Biochemist: How does this nanobody sit on its target, a eukaryotic peptidyl-tRNA hydrolase?

Target: MSNIVQYIVVRSDLRSALNWPMGAVIAQCCHAATAVMHLNAGDSDTVEYLNDLDNMHKVVLEAKDEAALVKLSEKLKENEIKHKLWIEQPENIPTCIALKPYVKDTVHKYVKNFKLLKA

Starting nanobody: EVQLVESGGGVVQPGGSLRLSCAASGFTISKYYMYWYRQAAGIERELIASISLWDFTYYVDSVKGRFTISRDNSENTMYLQMNSLRAEDTGLYYCARLKPKTASFAGRPLSEFLYWGQGTLVTVSS

Computed backbone of the complex, before any changes:
Amino acid sequence: MSNIVQYIVVRSDLRSALNWPMGAVIAQCCHAATAVMHLNAGDSDTVEYLNDLDNMHKVVLEAKDEAALVKLSEKLKENEIKHKLWIEQPENIPTCIALKPYVKDTVHKYVKNFKLLKA
Amino acid sequence: EVQLVESGGGVVQPGGSLRLSCAASGFTISKYYMYWYRQAAGIERELIASISLWDFTYYVDSVKGRFTISRDNSENTMYLQMNSLRAEDTGLYYCARLKPKTASFAGRPLSEFLYWGQGTLVTVSS
């Protein structure tokens, strides 16, 4: 119960290489999270996560570039881990992955090598 | 000043090939997402291919396997190799570079966020 978290993995190079403003980067995380919650609304982990709205836990990690993000999405898909890869329109750029809520230990191995996003 | 100049268009028979070039000036091509669009008569421009800073490519299904986007960073030039051309490939072909992002662009067409070239005409007819 207290172990249900939502992992979000966002590209750190949106700021460093593409010069996106912070608000645009934050919006990517919101897009991905909103979409994955909607797509998985019937999932029992999602229902449990939302039963305590004041104590939702999200962990925001960074991927260094597009390649790292796309490789993660492919790995998650191969292992049937429910997630949303956000492709920002109209630019058609992959920006962010949001996993549905999971018991942390179920998905830790897929995200363990990504660092916390710091700025 | 950002400038993009397309060349290499022409008349070709079905099944033929053309190589389009996009010469860039005012910026370093390897530092930006770059795009090819095409516009058939009476239709809005459509994205057909893109290339990322890391050489990841995207193709719309109708051209996948027939068209190849690439760039030569030493010449500051992007290319579109078009093989197995069909009549429906006829149109005006544009290269484009993504503008810097200043806010979320949701609900607005990509064309508002691109620097455009002048276009080069490709006609596929027998």

Structural biologist: All structures and outcomes here are computed, with each effect inferred by comparing predicted interfaces. Numbering runs sequentially along each chain, with no antibody scheme.

In the binder's CDR1, Tyr33 hydrogen-bonds to target Arg11 and Glu66, and Tyr35 to the backbone of Glu91. Framework Leu47 meets target Asn92. In CDR2, Leu53 rests on target Leu18, Trp54 on Arg11, Asp13, Asp65 and Glu66, and Phe56 on Glu66 and Ala67. In CDR3, Lys101 forms salt bridges with target Glu88 and Glu91, Leu98 touches Glu91, and Phe105, Leu110 and Phe113 gather around target Pro90.

Biochemist: Take binder Leu98, which lies against target Glu91. Does the Leu98→Arg variant outperform the starting design?

Structural biologist: No, it is predicted to underperform. Arginine beside a glutamate sounds attractive, but the variant has no reliable modelled position on the target, so contacts cannot explain the loss.

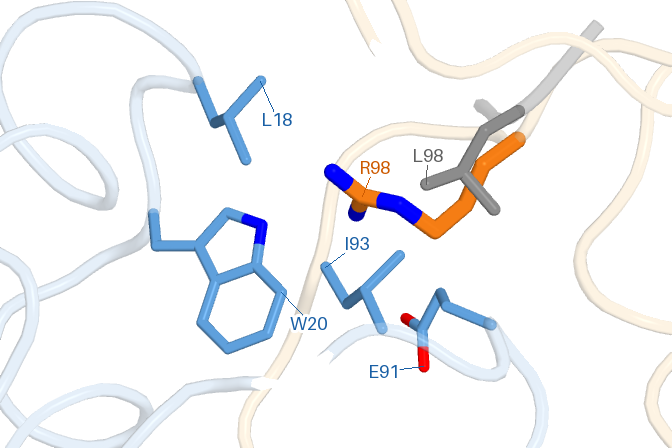
Leu98→Arg, with the old side chain gray, the new one orange, and target Leu18, Trp20, Glu91 and Ile93 blue. Only one of the repeated predictions is pictured each time, with dashes for its possible hydrogen bonds; the text goes by what most predictions agree on, which may be fewer bonds.

Biochemist: Binder Leu53 touches target Leu18. Would Leu53→Trp bind more weakly than the start, or more strongly?

Structural biologist: More weakly, according to the prediction. No convincing bound arrangement emerges, so I can only suggest that the indole is too bulky here. The starting design remains the current lead.

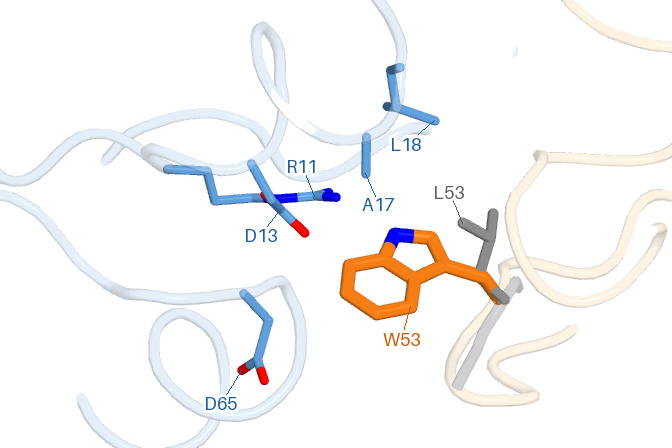
Leu53→Trp, with target Arg11, Asp13, Ala17, Leu18 and Asp65.

Biochemist: I'm deciding whether to order Leu110→Tyr, which changes a contact with target Pro90. Does it bind better or worse?

Structural biologist: Better; predicted binding improves, and this becomes the current lead. Tyr110 reaches target Gln89 as well as Pro90. Elsewhere, binder Lys101 gains packing against Pro21 and Glu91, while Phe56 loses Glu66. The broader side chain may cover this target loop better, though the neighbouring shifts could also contribute.

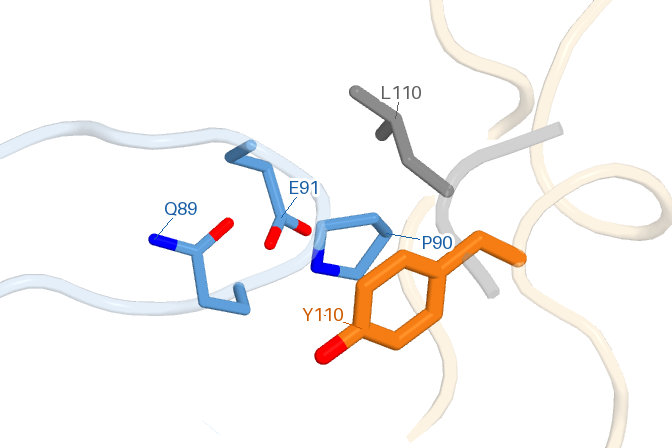
Leu110→Tyr, with target Gln89, Pro90 and Glu91.

Biochemist: Binder Ser52 just grazes target Glu66. Could Ser52→Asp give a tighter hold?

Structural biologist: No, the predicted hold is far looser. The variant cannot be placed with confidence, but repulsion between the new carboxylate and Glu66 is a plausible cause.

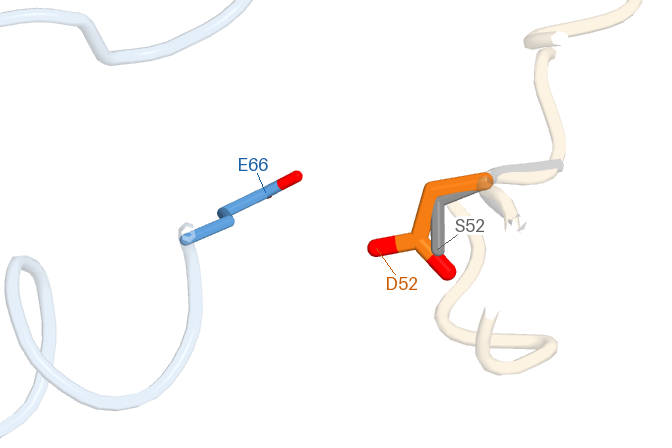
Ser52→Asp, laid onto the earlier design's pose, with target Glu66.

Biochemist: Is the binder improved by Ser52→Glu, at that same serine beside target Glu66?

Structural biologist: It appears not; computed binding worsens sharply, again without a dependable pose. Both acids fail despite their different reach, which suggests that negative charge, or perhaps any extra bulk, is unwelcome here.

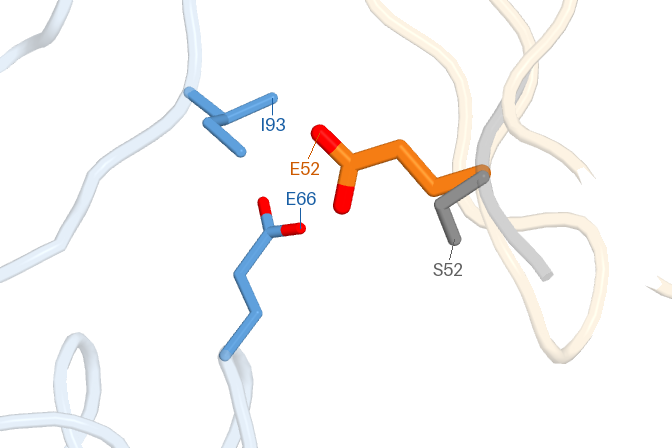
Ser52→Glu, laid onto the earlier design's pose, with target Glu66 and Ile93.

Biochemist: Binder Lys101 pairs with target Glu88 and Glu91 and lies against Trp20, Pro21 and Ala24. Tell me whether Lys101→Pro leaves binding better or worse.

Structural biologist: Far worse in the prediction, with no trustworthy placement. Proline has neither the charge nor the reach for those salt bridges, and its constrained backbone may also distort CDR3.

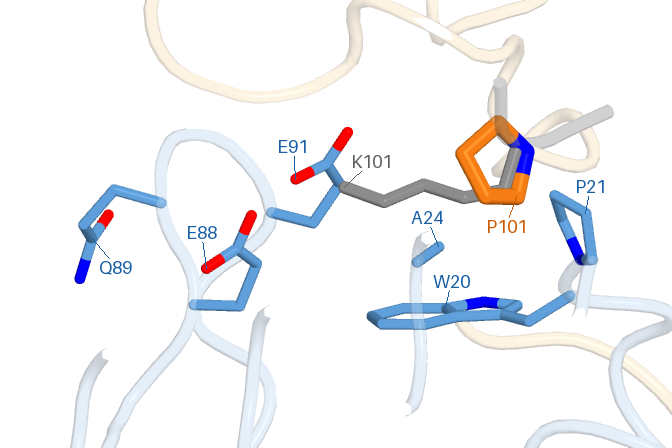
Lys101→Pro, with target Trp20, Pro21, Ala24, Glu88 and Glu91.

Biochemist: Does the Trp54→Gln variant outperform the current lead?

Structural biologist: In this lead, binder Trp54 only brushes target Arg11 and Asp13. Yes, the variant is predicted to outperform it, and the change is kept alongside Tyr110. Gln54 itself makes only glancing contact with target Asp13 and Asp65. However, binder Tyr33 now packs against Glu66, and Phe56 against Glu66 and Val70. Removing a large, poorly engaged ring may let those residues settle closer.

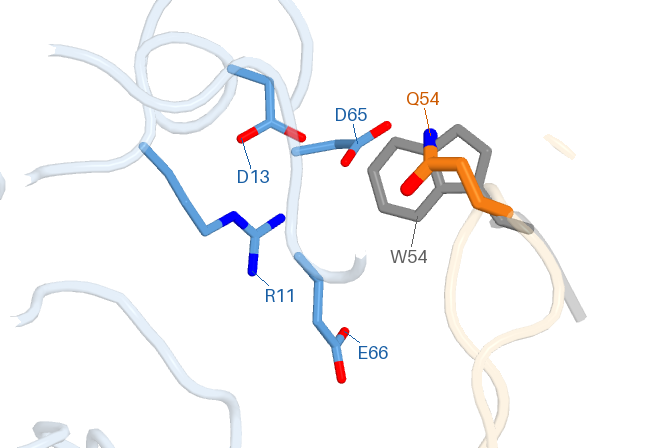
Trp54→Gln, with target Arg11, Asp13, Asp65 and Glu66.

Biochemist: Binder Lys101 still bridges target Glu88 and Glu91. Would Lys101→His bind more weakly or more strongly?

Structural biologist: Much more weakly, the prediction suggests. Histidine still touches target Trp20 and Pro21, but loses Ala24 and both salt bridges, while binder Gln54 gains packing against Asp65. Histidine is shorter and mostly neutral, so, as with proline, the likely cost is losing a positive charge that reaches the glutamates.

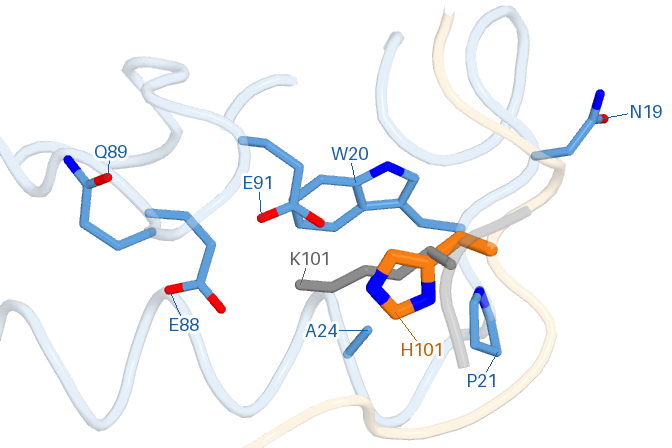
Lys101→His, with target Trp20, Pro21, Ala24, Glu88 and Glu91.

Biochemist: Suppose I order Tyr110→Val. Should I expect better or worse binding than the current lead?

Structural biologist: Binder Tyr110 now rests on target Pro90 alone. Expect neither; predicted binding is about the same, so tyrosine stays. Valine keeps the Pro90 contact, and binder Gln54 gains one with Asp65. An aromatic ring therefore seems unnecessary in this background, and size alone is a doubtful explanation for tyrosine's earlier advantage over leucine.

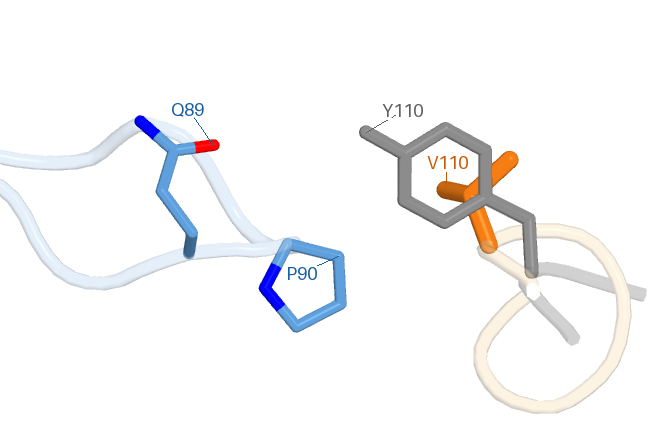
Tyr110→Val, with target Gln89 and Pro90.

Biochemist: Could Leu53→Val, shortening the side chain that meets target Leu18, tighten the hold?

Structural biologist: No, the modelled hold is looser. Valine makes no lasting target contact, and new hydrogen bonds from binder Gln54 to Asp65 and the Glu66 backbone do not compensate. With tryptophan also losing, leucine seems to offer a suitable reach without excess bulk.

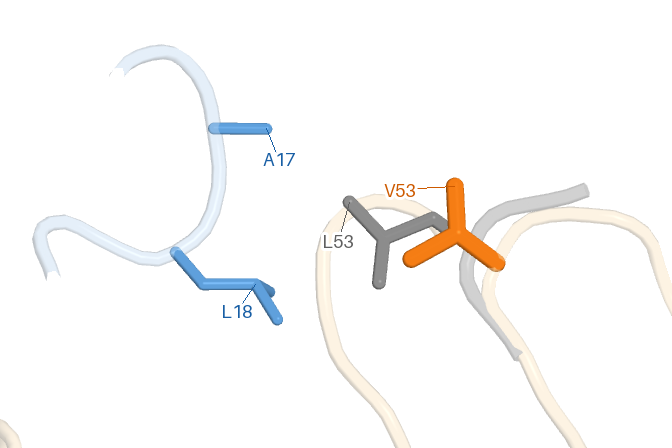
Leu53→Val, with target Ala17 and Leu18.

Biochemist: Binder Tyr58 lightly touches target Asn92. Is the binder improved by Tyr58→Arg?

Structural biologist: It appears not; predicted binding worsens. Arginine hydrogen-bonds to the backbone of target Asn92 and lies against Pro94, so the contacts do not explain the drop. Restraining a flexible, charged side chain and stripping away its water might cost more than those contacts return.

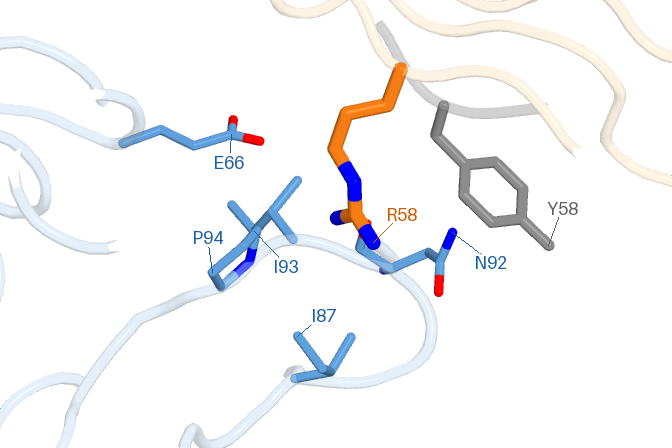
Tyr58→Arg, with target Glu66, Ile87, Asn92, Ile93 and Pro94.

Biochemist: Binder Ser50 has no consistent contact with the target. Tell me whether Ser50→Tyr leaves binding better or worse.

Structural biologist: Better, by prediction. Tyr50 hydrogen-bonds to target Glu66 and packs against both Glu66 and Ile93. It probably fills space that serine cannot reach, offering a ring to the isoleucine and a hydroxyl to the glutamate. It joins Gln54 and Tyr110 in the current lead.

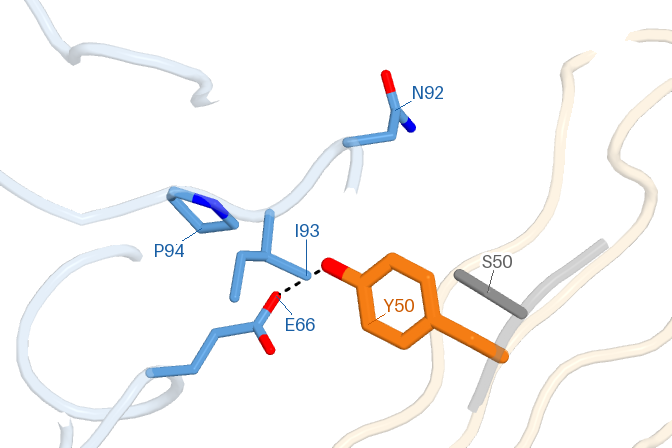
Ser50→Tyr, with target Glu66, Asn92, Ile93 and Pro94.

Biochemist: Binder Phe56 covers Glu66, Ala67 and Val70 on a target helix. Does Phe56→Tyr outperform the current lead?

Structural biologist: No, they are predicted to perform alike. Tyrosine covers the same residues, suggesting that the ring does the work and the hydroxyl adds little. Phe56 stays.

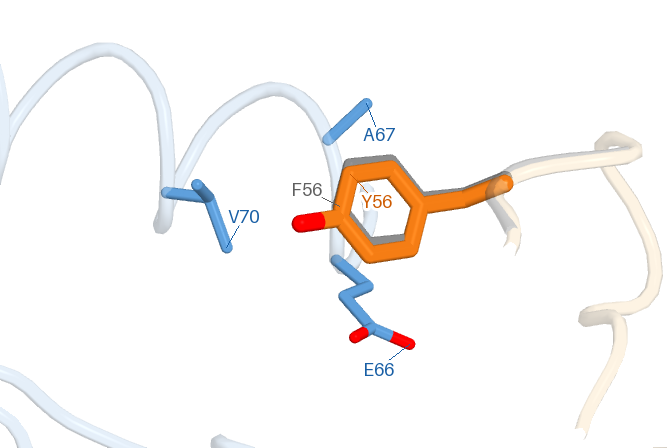
Phe56→Tyr, with target Glu66, Ala67 and Val70.

Biochemist: Binder Tyr33 hydrogen-bonds to target Arg11 and Glu66 and nestles against Leu18, Glu66 and Ile93. Would Tyr33→Ile be weaker or stronger?

Structural biologist: Far weaker is the expectation. Isoleucine retains target Leu18 and Ile93 but loses both hydrogen bonds and the Glu66 packing. Hydrophobic contact alone appears insufficient at this partly polar site.

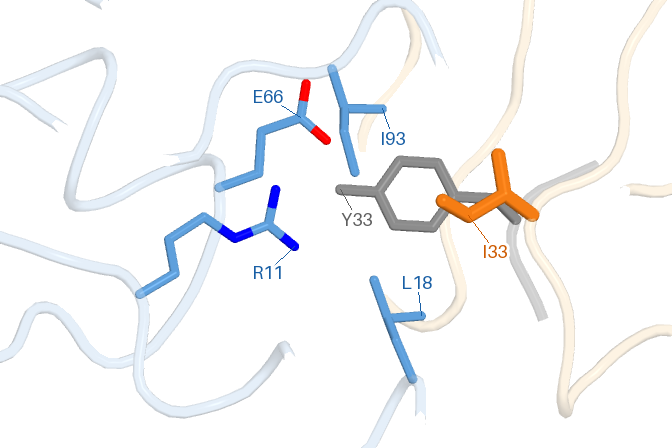
Tyr33→Ile, with target Arg11, Leu18, Glu66 and Ile93.

Biochemist: I'm considering ordering Leu98→Arg in the current lead, where the leucine still touches target Glu91. Better or worse?

Structural biologist: Worse; predicted binding drops, as it does in the starting design. Here arginine lies against target Pro90 and Glu91 but forms no salt bridge. It may be bringing a charge into the interface without the geometry to pair it.

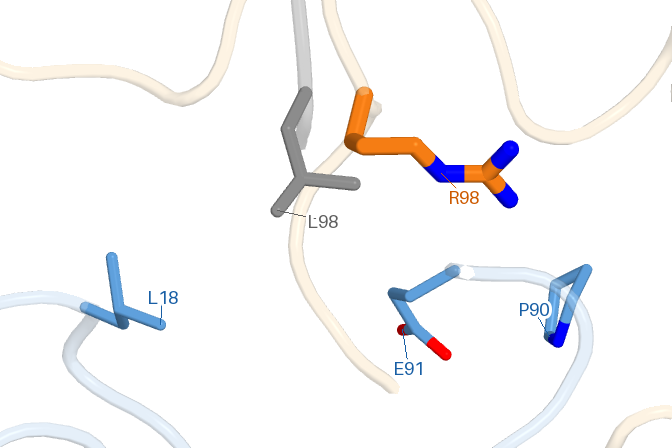
Leu98→Arg, with target Leu18, Pro90 and Glu91.

Biochemist: Binder Tyr50 engages target Glu66 and Ile93. Could Tyr50→Leu give a tighter hold?

Structural biologist: No, the computed hold is much looser. Leucine loses the hydrogen bond and that packing, and merely skims target Glu91 and Asn92. Like serine, it seems unable to span the gap that tyrosine fills, though these variants do not separate the ring's contribution from the hydroxyl's.

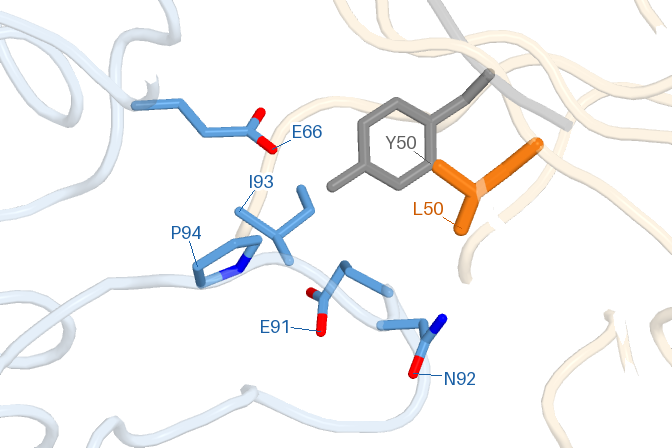
Tyr50→Leu, with target Glu66, Glu91, Asn92, Ile93 and Pro94.

Biochemist: Is the binder improved by Phe56→Asn, replacing the ring over target Glu66, Ala67 and Val70?

Structural biologist: It appears not; modelled binding worsens. Asparagine keeps only a faint contact with Ala67. Since phenylalanine and tyrosine both serve, this helix surface probably prefers a broad ring to a small polar group.

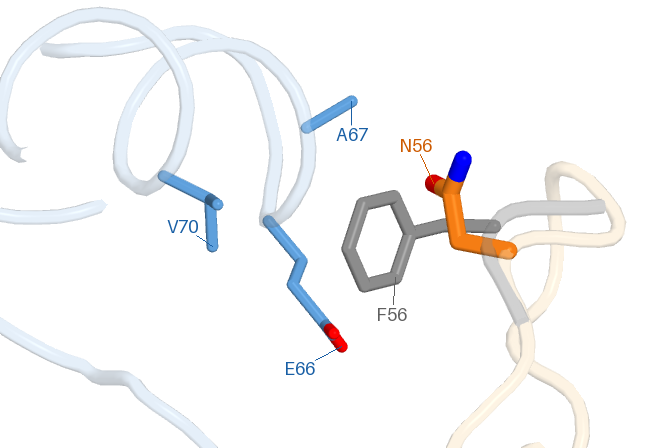
Phe56→Asn, with target Glu66, Ala67 and Val70.

Biochemist: Binder Tyr58 still grazes target Asn92. Tell me whether Tyr58→His leaves binding better or worse.

Structural biologist: Neither; predicted binding looks about equal, and Tyr58 stays. Histidine has no persistent target contact, so that light touch probably contributes little, although arginine shows that the position does not accept everything.

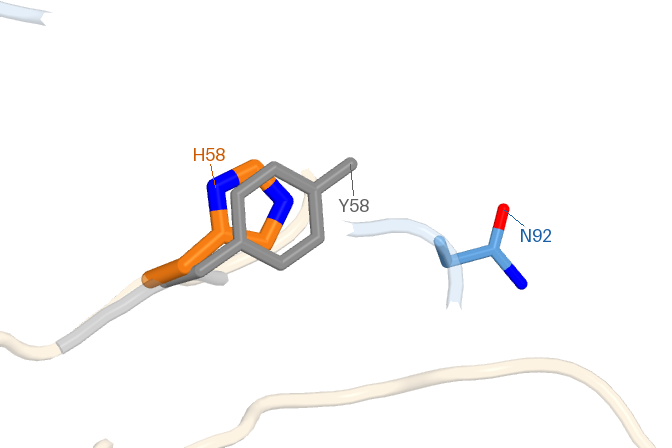
Tyr58→His, with target Asn92.

Biochemist: Which design comes out best overall?

Structural biologist: The one carrying Ser50→Tyr, Trp54→Gln and Leu110→Tyr. It is predicted to bind far better than the start, with moderate confidence in the modelled interface.

Its sequence: EVQLVESGGGVVQPGGSLRLSCAASGFTISKYYMYWYRQAAGIERELIAYISLQDFTYYVDSVKGRFTISRDNSENTMYLQMNSLRAEDTGLYYCARLKPKTASFAGRPYSEFLYWGQGTLVTVSS

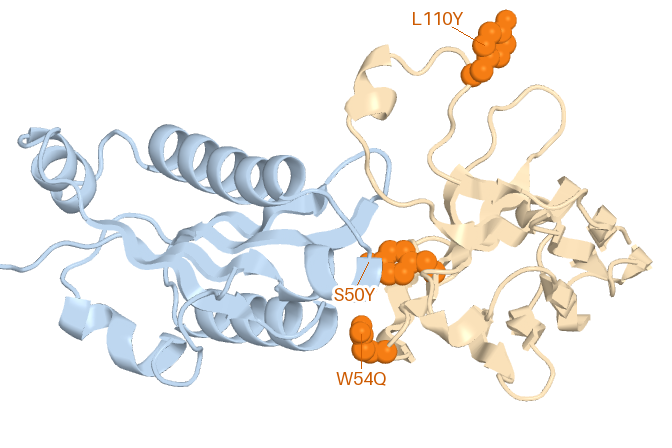
The whole final complex, with the target pale blue, the binder pale orange, and side chains that differ from the start as orange spheres.

Biochemist: So what does this target want from a binder?

Structural biologist: The predictions favor tyrosines at binder positions 33 and 50, each combining a hydrogen bond to target Glu66 with packing against Ile93, and Tyr33 also bonding to Arg11. They favor lysine at 101, long and positive enough to pair with target Glu88 and Glu91. Around these, they prefer leucine at 53 against target Leu18, leucine at 98 against Glu91, and an aromatic ring at 56 over Glu66, Ala67 and Val70. Glutamine suits 54 better than tryptophan, and 110 accepts tyrosine or valine. Binder Tyr35, Leu47 and Phe113 also contact the target stretch from Pro90 to Asn92, but no variant tests them.

The predictions disfavor acids at 52, arginine at 58 or 98, tryptophan or valine at 53, and a small polar residue at 56. They weigh heavily against giving up the salt bridges at 101 or trading the tyrosines at 33 and 50 for aliphatic side chains.